# An antibody Fv against a Methanobrevibacter winged helix-turn-helix regulator

Target, a winged helix-turn-helix transcriptional regulator from Methanobrevibacter: MEEKLNKDEIWDLIGFIKISQTRYNTLKALEKDFLMPSEISRRTGIRTSQVSSALQKMKARGLVVCKNEHVRKGRIYMITEKGSMLLDMLDNNI

Starting antibody Fv: VH: EVQLVESGGGLVQPGGSLRLSCAASGFDLEYYYIHWVRQSPGKGLEWVARINPFSGSIRYADSVKGRFTISADTSKNTAYLQMNSLRAEDTAIYYCSRSLETGADGFGYWGQGTLVTVSS VL: DIQMTQSPILLSASVGDRVTITCRASQDVGSRLAWYQQRTNGSPRLLIYSAIFLESGVPSRFSGSRSGTDFTLTISSLQPEDEADYYCQQSSSFPFTFGAGTKVEIK

The two are predicted to dock like this:
Amino acid sequence: MEEKLNKDEIWDLIGFIKISQTRYNTLKALEKDFLMPSEISRRTGIRTSQVSSALQKMKARGLVVCKNEHVRKGRIYMITEKGSMLLDMLDNNI
Amino acid sequence: EVQLVESGGGLVQPGGSLRLSCAASGFDLEYYYIHWVRQSPGKGLEWVARINPFSGSIRYADSVKGRFTISADTSKNTAYLQMNSLRAEDTAIYYCSRSLETGADGFGYWGQGTLVTVSS
Amino acid sequence: DIQMTQSPILLSASVGDRVTITCRASQDVGSRLAWYQQRTNGSPRLLIYSAIFLESGVPSRFSGSRSGTDFTLTISSLQPEDEADYYCQQSSSFPFTFGAGTKVEIK
């Protein structure tokens, strides 16, 4: 069963990302790569704890996924199509 | 089940026009990138265009820019490729495709293709 | 445009062989690299996305790897049904571009 976005959810997601530079920069780091939180931290300059918090919140909203949920260390994250579409909208519409 | 079905291909003279359709089922087309990709013996697989039906964001390959128009009618769950000023090099099988939900790359869903032949 | 250079163009191998196809990007594409299989008269079928992840329903004998801008598709034990054309595709920068393909034949 395919999850459907609605118009209100899309606008809420735009706001959710736009208000937080940490969430935006974390999502943007995943635009072309799958990465661990420590790699995102190094690329963005954001503390790893803040990156991890942002990833959990964005994962809950379907913007990223963890490809290896079962491991304790070295979890890797990937942007979803929903996340990619929101980045495209944010980068072109401000 | 996600399905994409292309139609509208055929034989057309150089300079002519043709409109391709991509009928989607099993998902709401409005919320996914839809791509057109063509395949010819001379150029192999070539990405042609992408539309975000929700935002209206569109991208084209340089080879078709100004001649082709991608669009979507979300009420019919269908995407279109309007092809104008057709040239012999536009001869190809045209596919529509959709990306995966996970890993924003990779075209996980493809139609069967529709043949466009541009010949005098 | 990012050029995707595939090698070999033609690969002839026996059932059970390990088969390796390579794809080099002319510039960095990150992990935005997919591999497709296309059988005669068929549509492309996604095998690998994001360089290394196996698509649902694809046999585990297929795998992908990355070293910088060099990408590899491996079939660990070639089967008769693997006779097909194989393409890589980058989706890092517009226009998205495909490799020229590798034809895999069974001896």
């Amino acid at each position: 069963m395919e999850e459907k976005l609605n118009k209100d959810e899309i606008w809420d997601l735009i706001g959710f990302i736009k208000i937080s530079q940490t969430r935006y920069n974390t999502l943007k780091a995943l635009e072309k790569d799958f990465l661990m939180p420590s790699e995102i931290s190094r690329r963005t300059g954001i503390r790893t704890s803040q990156v991890s918090s942002a990833l959990q919140k964005m994962k809950a909203r379907g913007l990223v996924v963890c490809k290896n949920e079962h491991v304790r260390k070295g979890r890797i994250y990937m942007i979803t199509e929903k996340g990619s579409m929101l980045l495209d909208m944010l980068d072109n519409n401000i | 089940e996600v399905q994409l079905v292309e139609s509208g291909g055929g034989l057309v003279q150089p300079g002519g026009s043709l409109r391709l359709s991509c009928a989607a089922s099993g998902f709401d087309l409005e919320y996914y990138y839809i791509h057109w990709v063509r395949q010819s013996p001379g150029k192999g697989l070539e990405w042609v265009a992408r539309i975000n039906p929700f935002s209206g964001s569109i991208r084209y390959a340089d080879s078709v820019k100004g001649r082709f128009t991608i669009s979507a009618d979300t009420s019919k769950n269908t995407a279109y490729l309007q092809m104008n000023s057709l040239r012999a090099e536009d001869t190809a099988i045209y596919y529509c495709s959709r990306s995966l939900e996970t890993g924003a790359d990779g075209f996980g869903y493809w139609g069967q293709g529709t043949l466009v032949t541009v010949s005098s | 445009d990012i050029q995707m250079t595939q090698s070999p163009i033609l690969l002839s191998a026996s059932v059970g062989d390990r088969v390796t196809i390579t794809c080099r990007a002319s510039q960095d594409v990150g992990s935005r690299l997919a591999w497709y299989q296309q059988r005669t008269n068929g549509s492309p079928r996604l095998l690998i996305y994001s360089a290394i992840f196996l698509e649902s329903g694809v046999p585990s004998r297929f795998s992908g790897s990355r070293s910088g801008t060099d990408f590899t598709l491996t079939i660990s034990s070639l089967q008769p049904e693997d006779e097909a054309d194989y393409y890589c595709q980058q989706s890092s920068s517009f226009p998205f571009t495909f490799g020229a393909g590798t034809k895999v034949e069974i001896k």

The site spanned the target's Glu81–Asn92 helix and N-terminal region, which faced the heavy chain, and its Lys32–Phe34 loop, Lys67 and Met78, which faced the light chain. Antibody residues are numbered sequentially along each chain and labelled heavy-chain or light-chain; unlabelled residues are the target's. All structures and outcomes here are computed predictions that no experiment has checked.

## The heavy-chain H3 and H2 loops

Round 1 tried heavy-chain E101P. The glutamate lay near like-charged Glu2 and shared a backbone hydrogen bond with Glu81. Predicted binding went down sharply, and the variant could not be placed reliably. Proline is rigid and lacks an amide hydrogen, so it may have disrupted that backbone pairing.

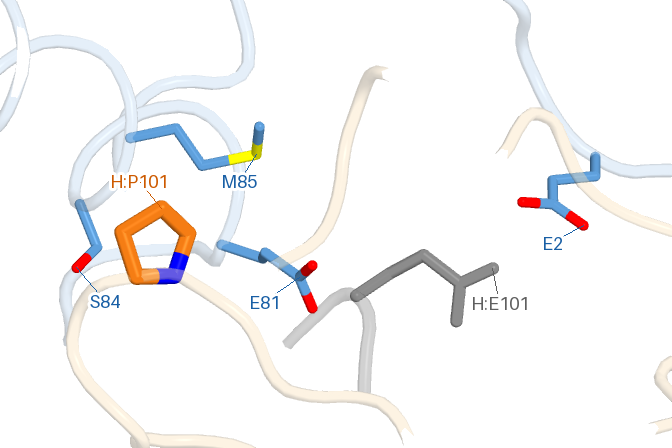
Heavy-chain E101P overlaid on the earlier pose near Glu2 and Glu81, with the old side chain gray, the new one orange and target residues blue. Here and below, any dashes link polar atoms that lie close in one sampled model; the text follows the consensus of the predictions, so the two can differ.

In round 2, heavy-chain A104L replaced an alanine whose backbone bonded to that of Ile79. Modelled engagement of the target waned. No dependable pose emerged, though leucine may have crowded this close approach.

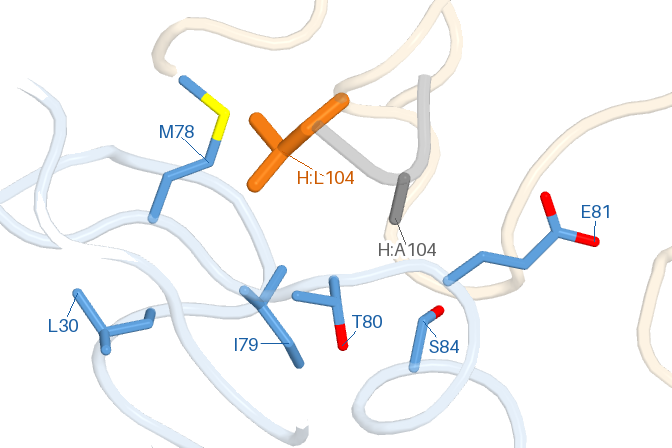
Heavy-chain A104L overlaid on the earlier pose near Met78, Ile79 and Glu81.

Round 3, heavy-chain F54K, replaced a ring resting against Lys7, Ile10 and Met89. Against the best design so far, still the starting one, it was computed to be far worse. Its placement was uncertain, but a charged amine would plausibly suit this largely greasy patch poorly, especially beside Lys7.

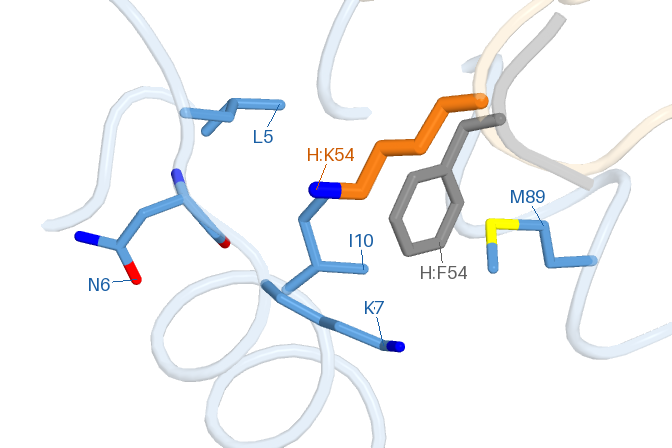
Heavy-chain F54K overlaid on the earlier pose near Lys7, Ile10 and Met89.

Round 4 made heavy-chain S57Y, where serine only grazed Asp88. The variant was predicted to bind better and became the best design so far. Tyrosine lay against Asp88 and Asn92 and hydrogen-bonded to the latter, apparently reaching helix surface that serine was too short to use.

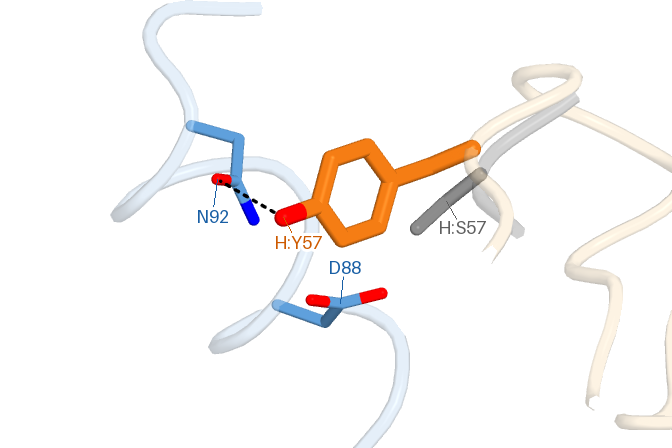
Heavy-chain S57Y beside Asp88 and Asn92.

## The heavy-chain H1 and H3 loops

Round 5 tested heavy-chain E30Q on a glutamate salt-bridged to Lys7. Predicted binding went down. Glutamine merely brushed Asn6 and Met85, and heavy-chain Tyr31 lost contact with Ile10. Giving up Lys7 with little in return was the likely cost.

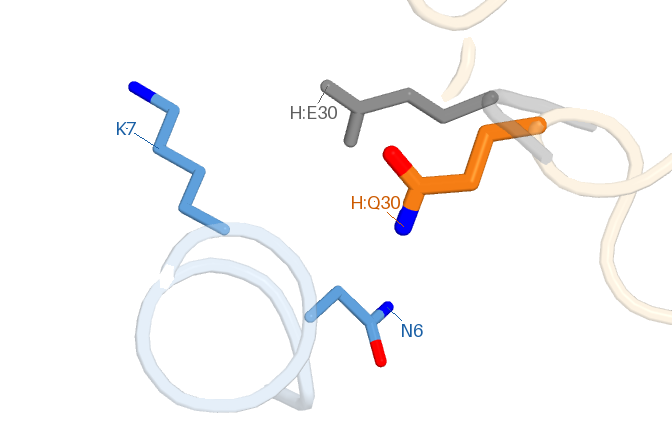
Heavy-chain E30Q beside Asn6 and Lys7.

Round 6 repeated heavy-chain A104L, now with heavy-chain Tyr57 present and the alanine only skimming Ile79, Thr80, Glu81 and Ser84. Modelled engagement waned steeply. Leucine pressed against Asp33, Met78 and Ile79, while heavy-chain Ser55 left Met89. The added bulk may have shifted the antibody's seating.

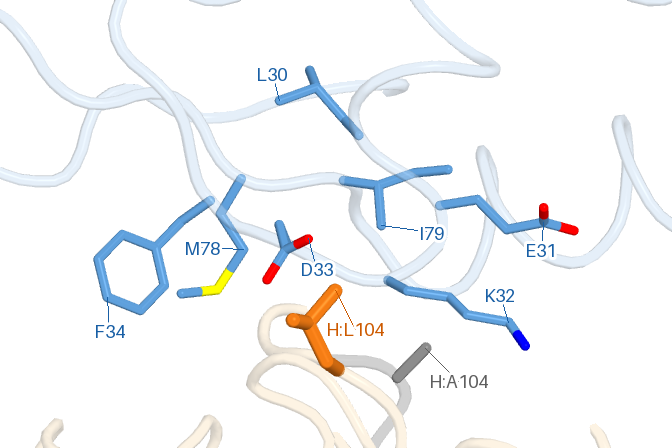
Heavy-chain A104L beside Asp33, Met78 and Ile79.

Round 7, heavy-chain E101D, shortened the residue whose backbone paired with Glu81. It was computed to be far worse than the best design so far, with no trustworthy pose. Keeping the charge was not enough; aspartate's different backbone preferences may have unsettled the loop.

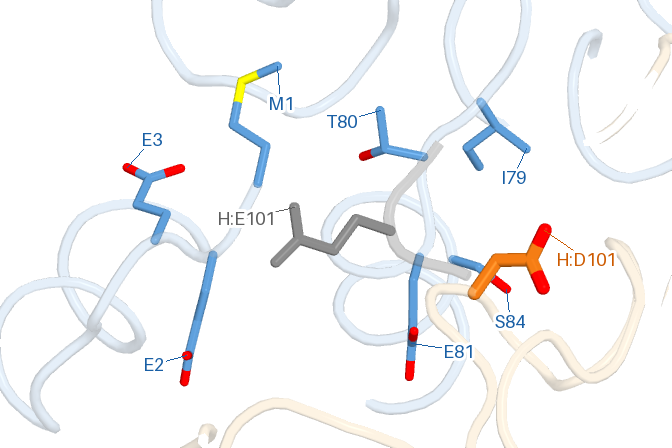
Heavy-chain E101D overlaid on the earlier pose near Glu2 and Glu81.

## The light-chain L1 loop

In round 8, light-chain G30Y replaced a glycine that made only glancing contact with Lys32 and Asp33. The variant was predicted to bind far better and was carried forward alongside heavy-chain S57Y. The ring settled against both residues, probably covering loop surface that glycine had left open.

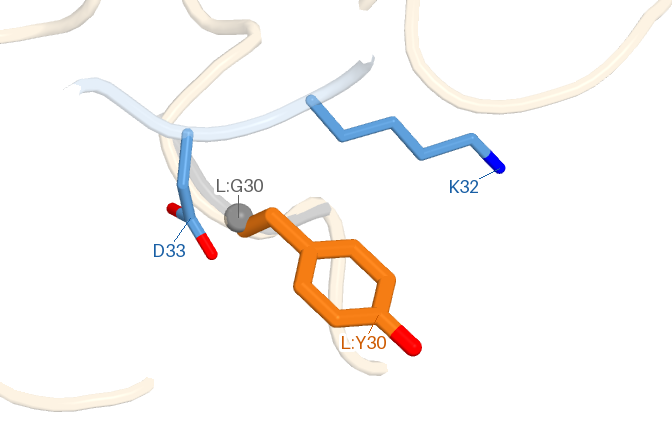
Light-chain G30Y beside Lys32 and Asp33.

## The heavy chain near Lys7 and Ile79

Round 9, heavy-chain E30Y, revisited the glutamate paired with Lys7. Predicted binding stayed about level, and the swap was not kept. Tyrosine leaned on Lys7, while heavy-chain Tyr31 lost its packing against Leu5. Taken with the glutamine result, this suggested that contact with Lys7 mattered, whether through a charge or a ring.

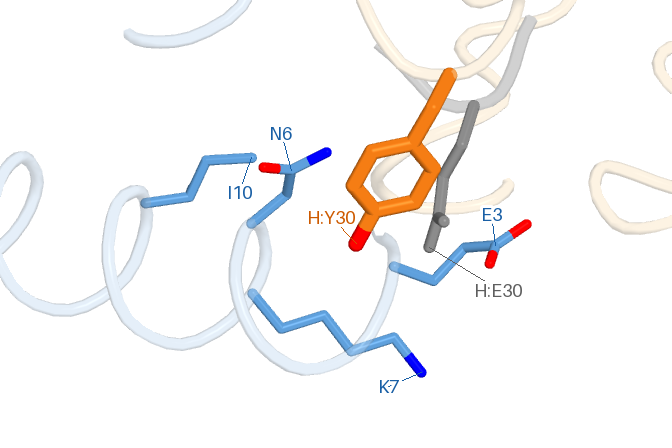
Heavy-chain E30Y beside Lys7 and Ile10.

Round 10 put heavy-chain A104K in place of the alanine lightly touching Ile79 through Glu81 and Ser84. Modelled engagement waned. Lysine only brushed Met78 and Ile79, although heavy-chain Ser99 gained a hydrogen bond to Glu81. Like leucine, it was probably too large here.

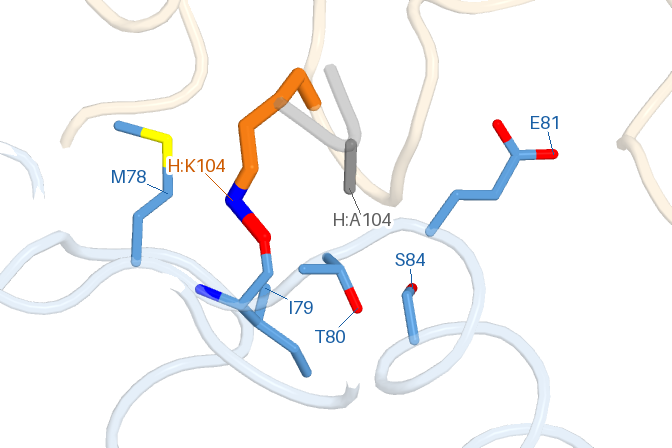
Heavy-chain A104K beside Met78, Ile79 and Glu81.

## The light-chain L3 loop

Round 11 tried light-chain S92R, at a serine whose backbone hydrogen-bonded to Lys32. It was computed to be far worse than the best design so far. Arginine lay against Lys32, bringing positive charges together, and the backbone bond vanished. Heavy-chain Tyr57 gained contact with Asp88 but lost its bond to the Asn92 backbone, suggesting a wider shift.

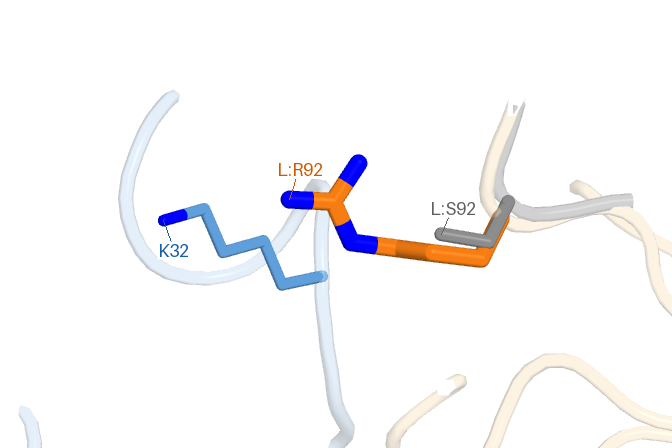
Light-chain S92R beside Lys32.

Round 12 gave the same serine the opposite charge with light-chain S92D. This variant was also predicted to bind far worse. Aspartate formed a salt bridge with Lys32, yet the same hydrogen bonds disappeared. Since both charges fared badly, the fit of a small residue and its backbone bond probably outweighed charge pairing.

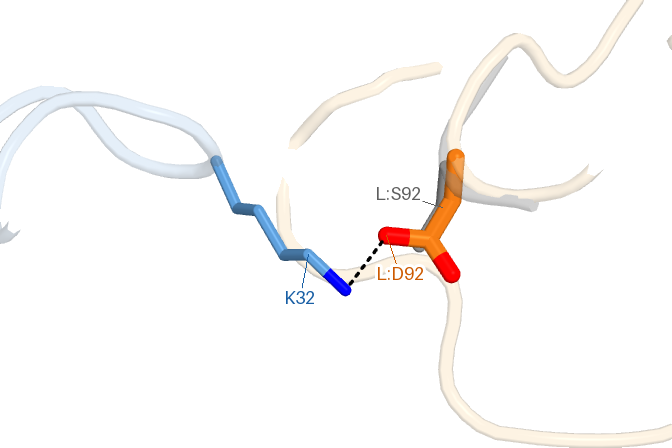
Light-chain S92D beside Lys32.

## The heavy chain along the Glu81–Asn92 helix

Round 13, heavy-chain S55R, replaced a serine resting on Met89. Predicted binding went down. Arginine reached Trp11 as well as Met89, and nearby contacts rearranged, with heavy-chain Tyr57 losing its bond to Asn92. A bulky charge may have been awkward on this nonpolar surface.

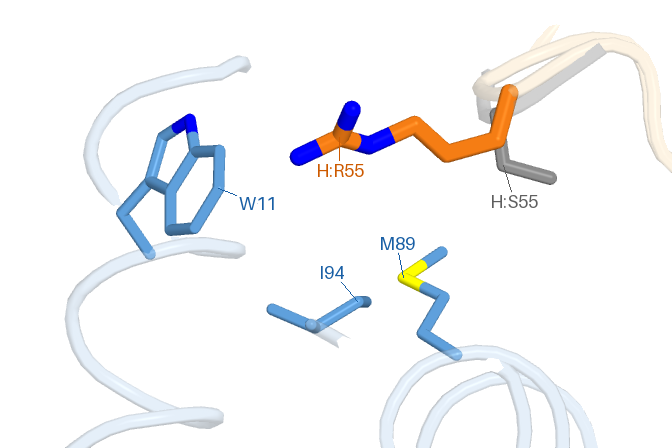
Heavy-chain S55R beside Trp11 and Met89.

Round 14 made heavy-chain N52R, where asparagine grazed Met85, Asp88 and Met89. Modelled engagement waned. Arginine contacted Met85 without forming a salt bridge to Asp88, and heavy-chain Tyr33 lost Met85. Despite small gains elsewhere, it seemed mainly to displace a useful neighbour.

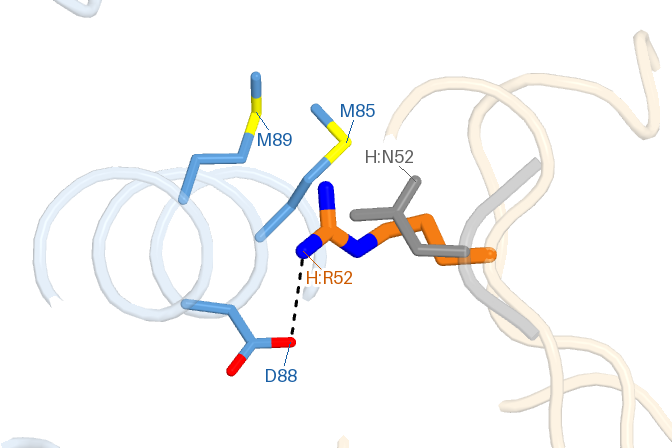
Heavy-chain N52R beside Met85, Asp88 and Met89.

In round 15, heavy-chain L100F enlarged a leucine that scarcely met Glu81. It was computed to be far worse than the best design so far. Phenylalanine came no closer to a real contact, while heavy-chain Glu101 and Tyr57 lost their bonds to Glu81 and Asn92, respectively. The ring may have acted indirectly, by reshaping H3.

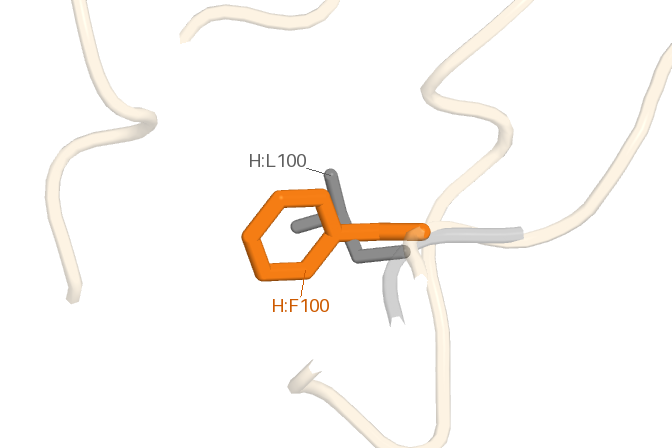
Heavy-chain L100F, with no target residue near enough to be drawn.

## The light chain near Phe34 and Lys67

Round 16 tried light-chain S31H. The serine hydrogen-bonded through its backbone to Lys32 and Asp33, bonded to Asp33 through its hydroxyl, and touched Phe34. The variant was predicted to bind worse. Histidine kept a bond to Asp33 and contact with Phe34, but the backbone bonds went, as did that of light-chain Ser92. Heavy-chain Ala104 regained its bond to Ile79, yet the larger residue apparently spoiled the close fit between the loops.

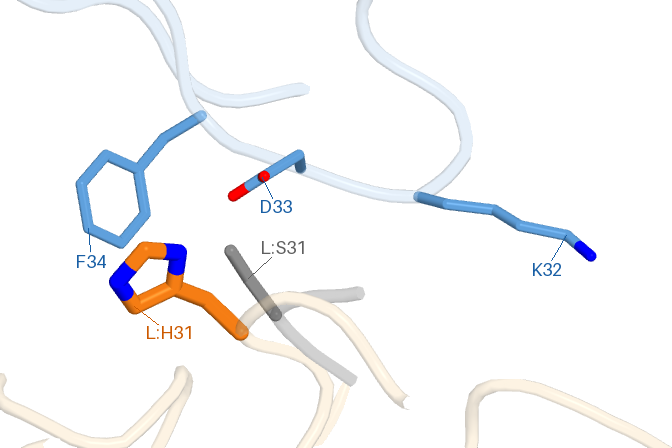
Light-chain S31H beside Lys32, Asp33 and Phe34.

Round 17, light-chain Y49W, changed a framework tyrosine that hydrogen-bonded to Lys67 and lay against Met78. Predicted binding went down sharply. Tryptophan kept Met78 but lost Lys67, and several heavy-chain contacts shifted. The missing hydroxyl and the broader ring could both have contributed.

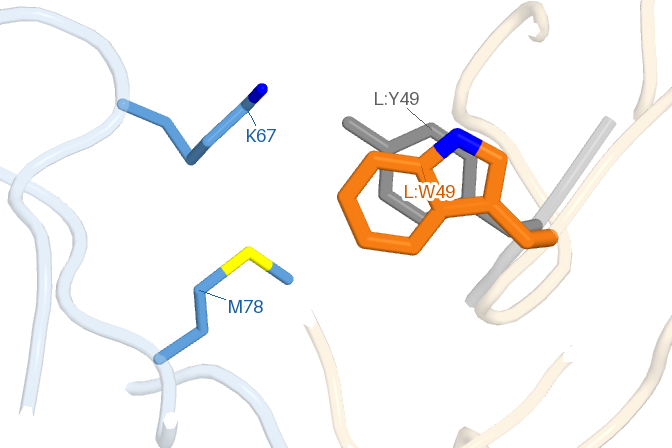
Light-chain Y49W beside Lys67 and Met78.

## The H3 backbone at Glu81

Round 18 tested heavy-chain E101M on the glutamate backbone-paired with Glu81. Modelled engagement waned. The backbone bond survived, so the contacts did not explain the decline. Methionine did less harm than proline or aspartate had, perhaps because it preserved that pairing.

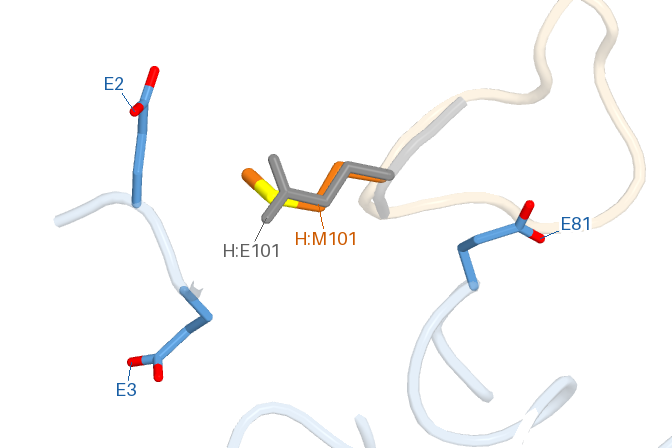
Heavy-chain E101M beside Glu2, Glu3 and Glu81.

## What the target wants

The best design overall carried heavy-chain S57Y + light-chain G30Y. It was predicted to bind far better than the starting Fv, and its interface was modelled with confidence.

Final sequence: VH: EVQLVESGGGLVQPGGSLRLSCAASGFDLEYYYIHWVRQSPGKGLEWVARINPFSGYIRYADSVKGRFTISADTSKNTAYLQMNSLRAEDTAIYYCSRSLETGADGFGYWGQGTLVTVSS VL: DIQMTQSPILLSASVGDRVTITCRASQDVYSRLAWYQQRTNGSPRLLIYSAIFLESGVPSRFSGSRSGTDFTLTISSLQPEDEADYYCQQSSSFPFTFGAGTKVEIK

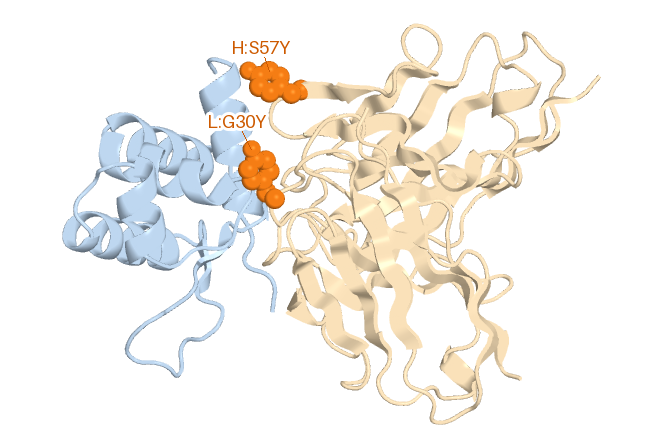
The final complex, with the target pale blue, the antibody pale orange and the changed side chains as orange spheres.

The predictions favored tyrosines at two underused spots: heavy-chain 57, against Asn92, and light-chain 30, against Lys32 and Asp33. They also favored keeping the aromatic heavy-chain Phe54 on Lys7, Ile10 and Met89, and light-chain Tyr49 between Lys67 and Met78. Heavy-chain 30 needed to engage Lys7, with glutamate or tyrosine. Heavy-chain Tyr31, Tyr33 and Arg50 and light-chain Phe53 and Arg66 also carried the modelled interface, the arginines pairing with Asp88 and Asp33, but none was varied.

Where backbones came close, the predictions favored small side chains, at light-chain Ser31 and Ser92 and heavy-chain Ala104, along with an unchanged heavy-chain Leu100 and Glu101. They argued against lysine or arginine in H2 near Met85 and Met89, and against trading a backbone hydrogen bond for extra bulk or a salt bridge.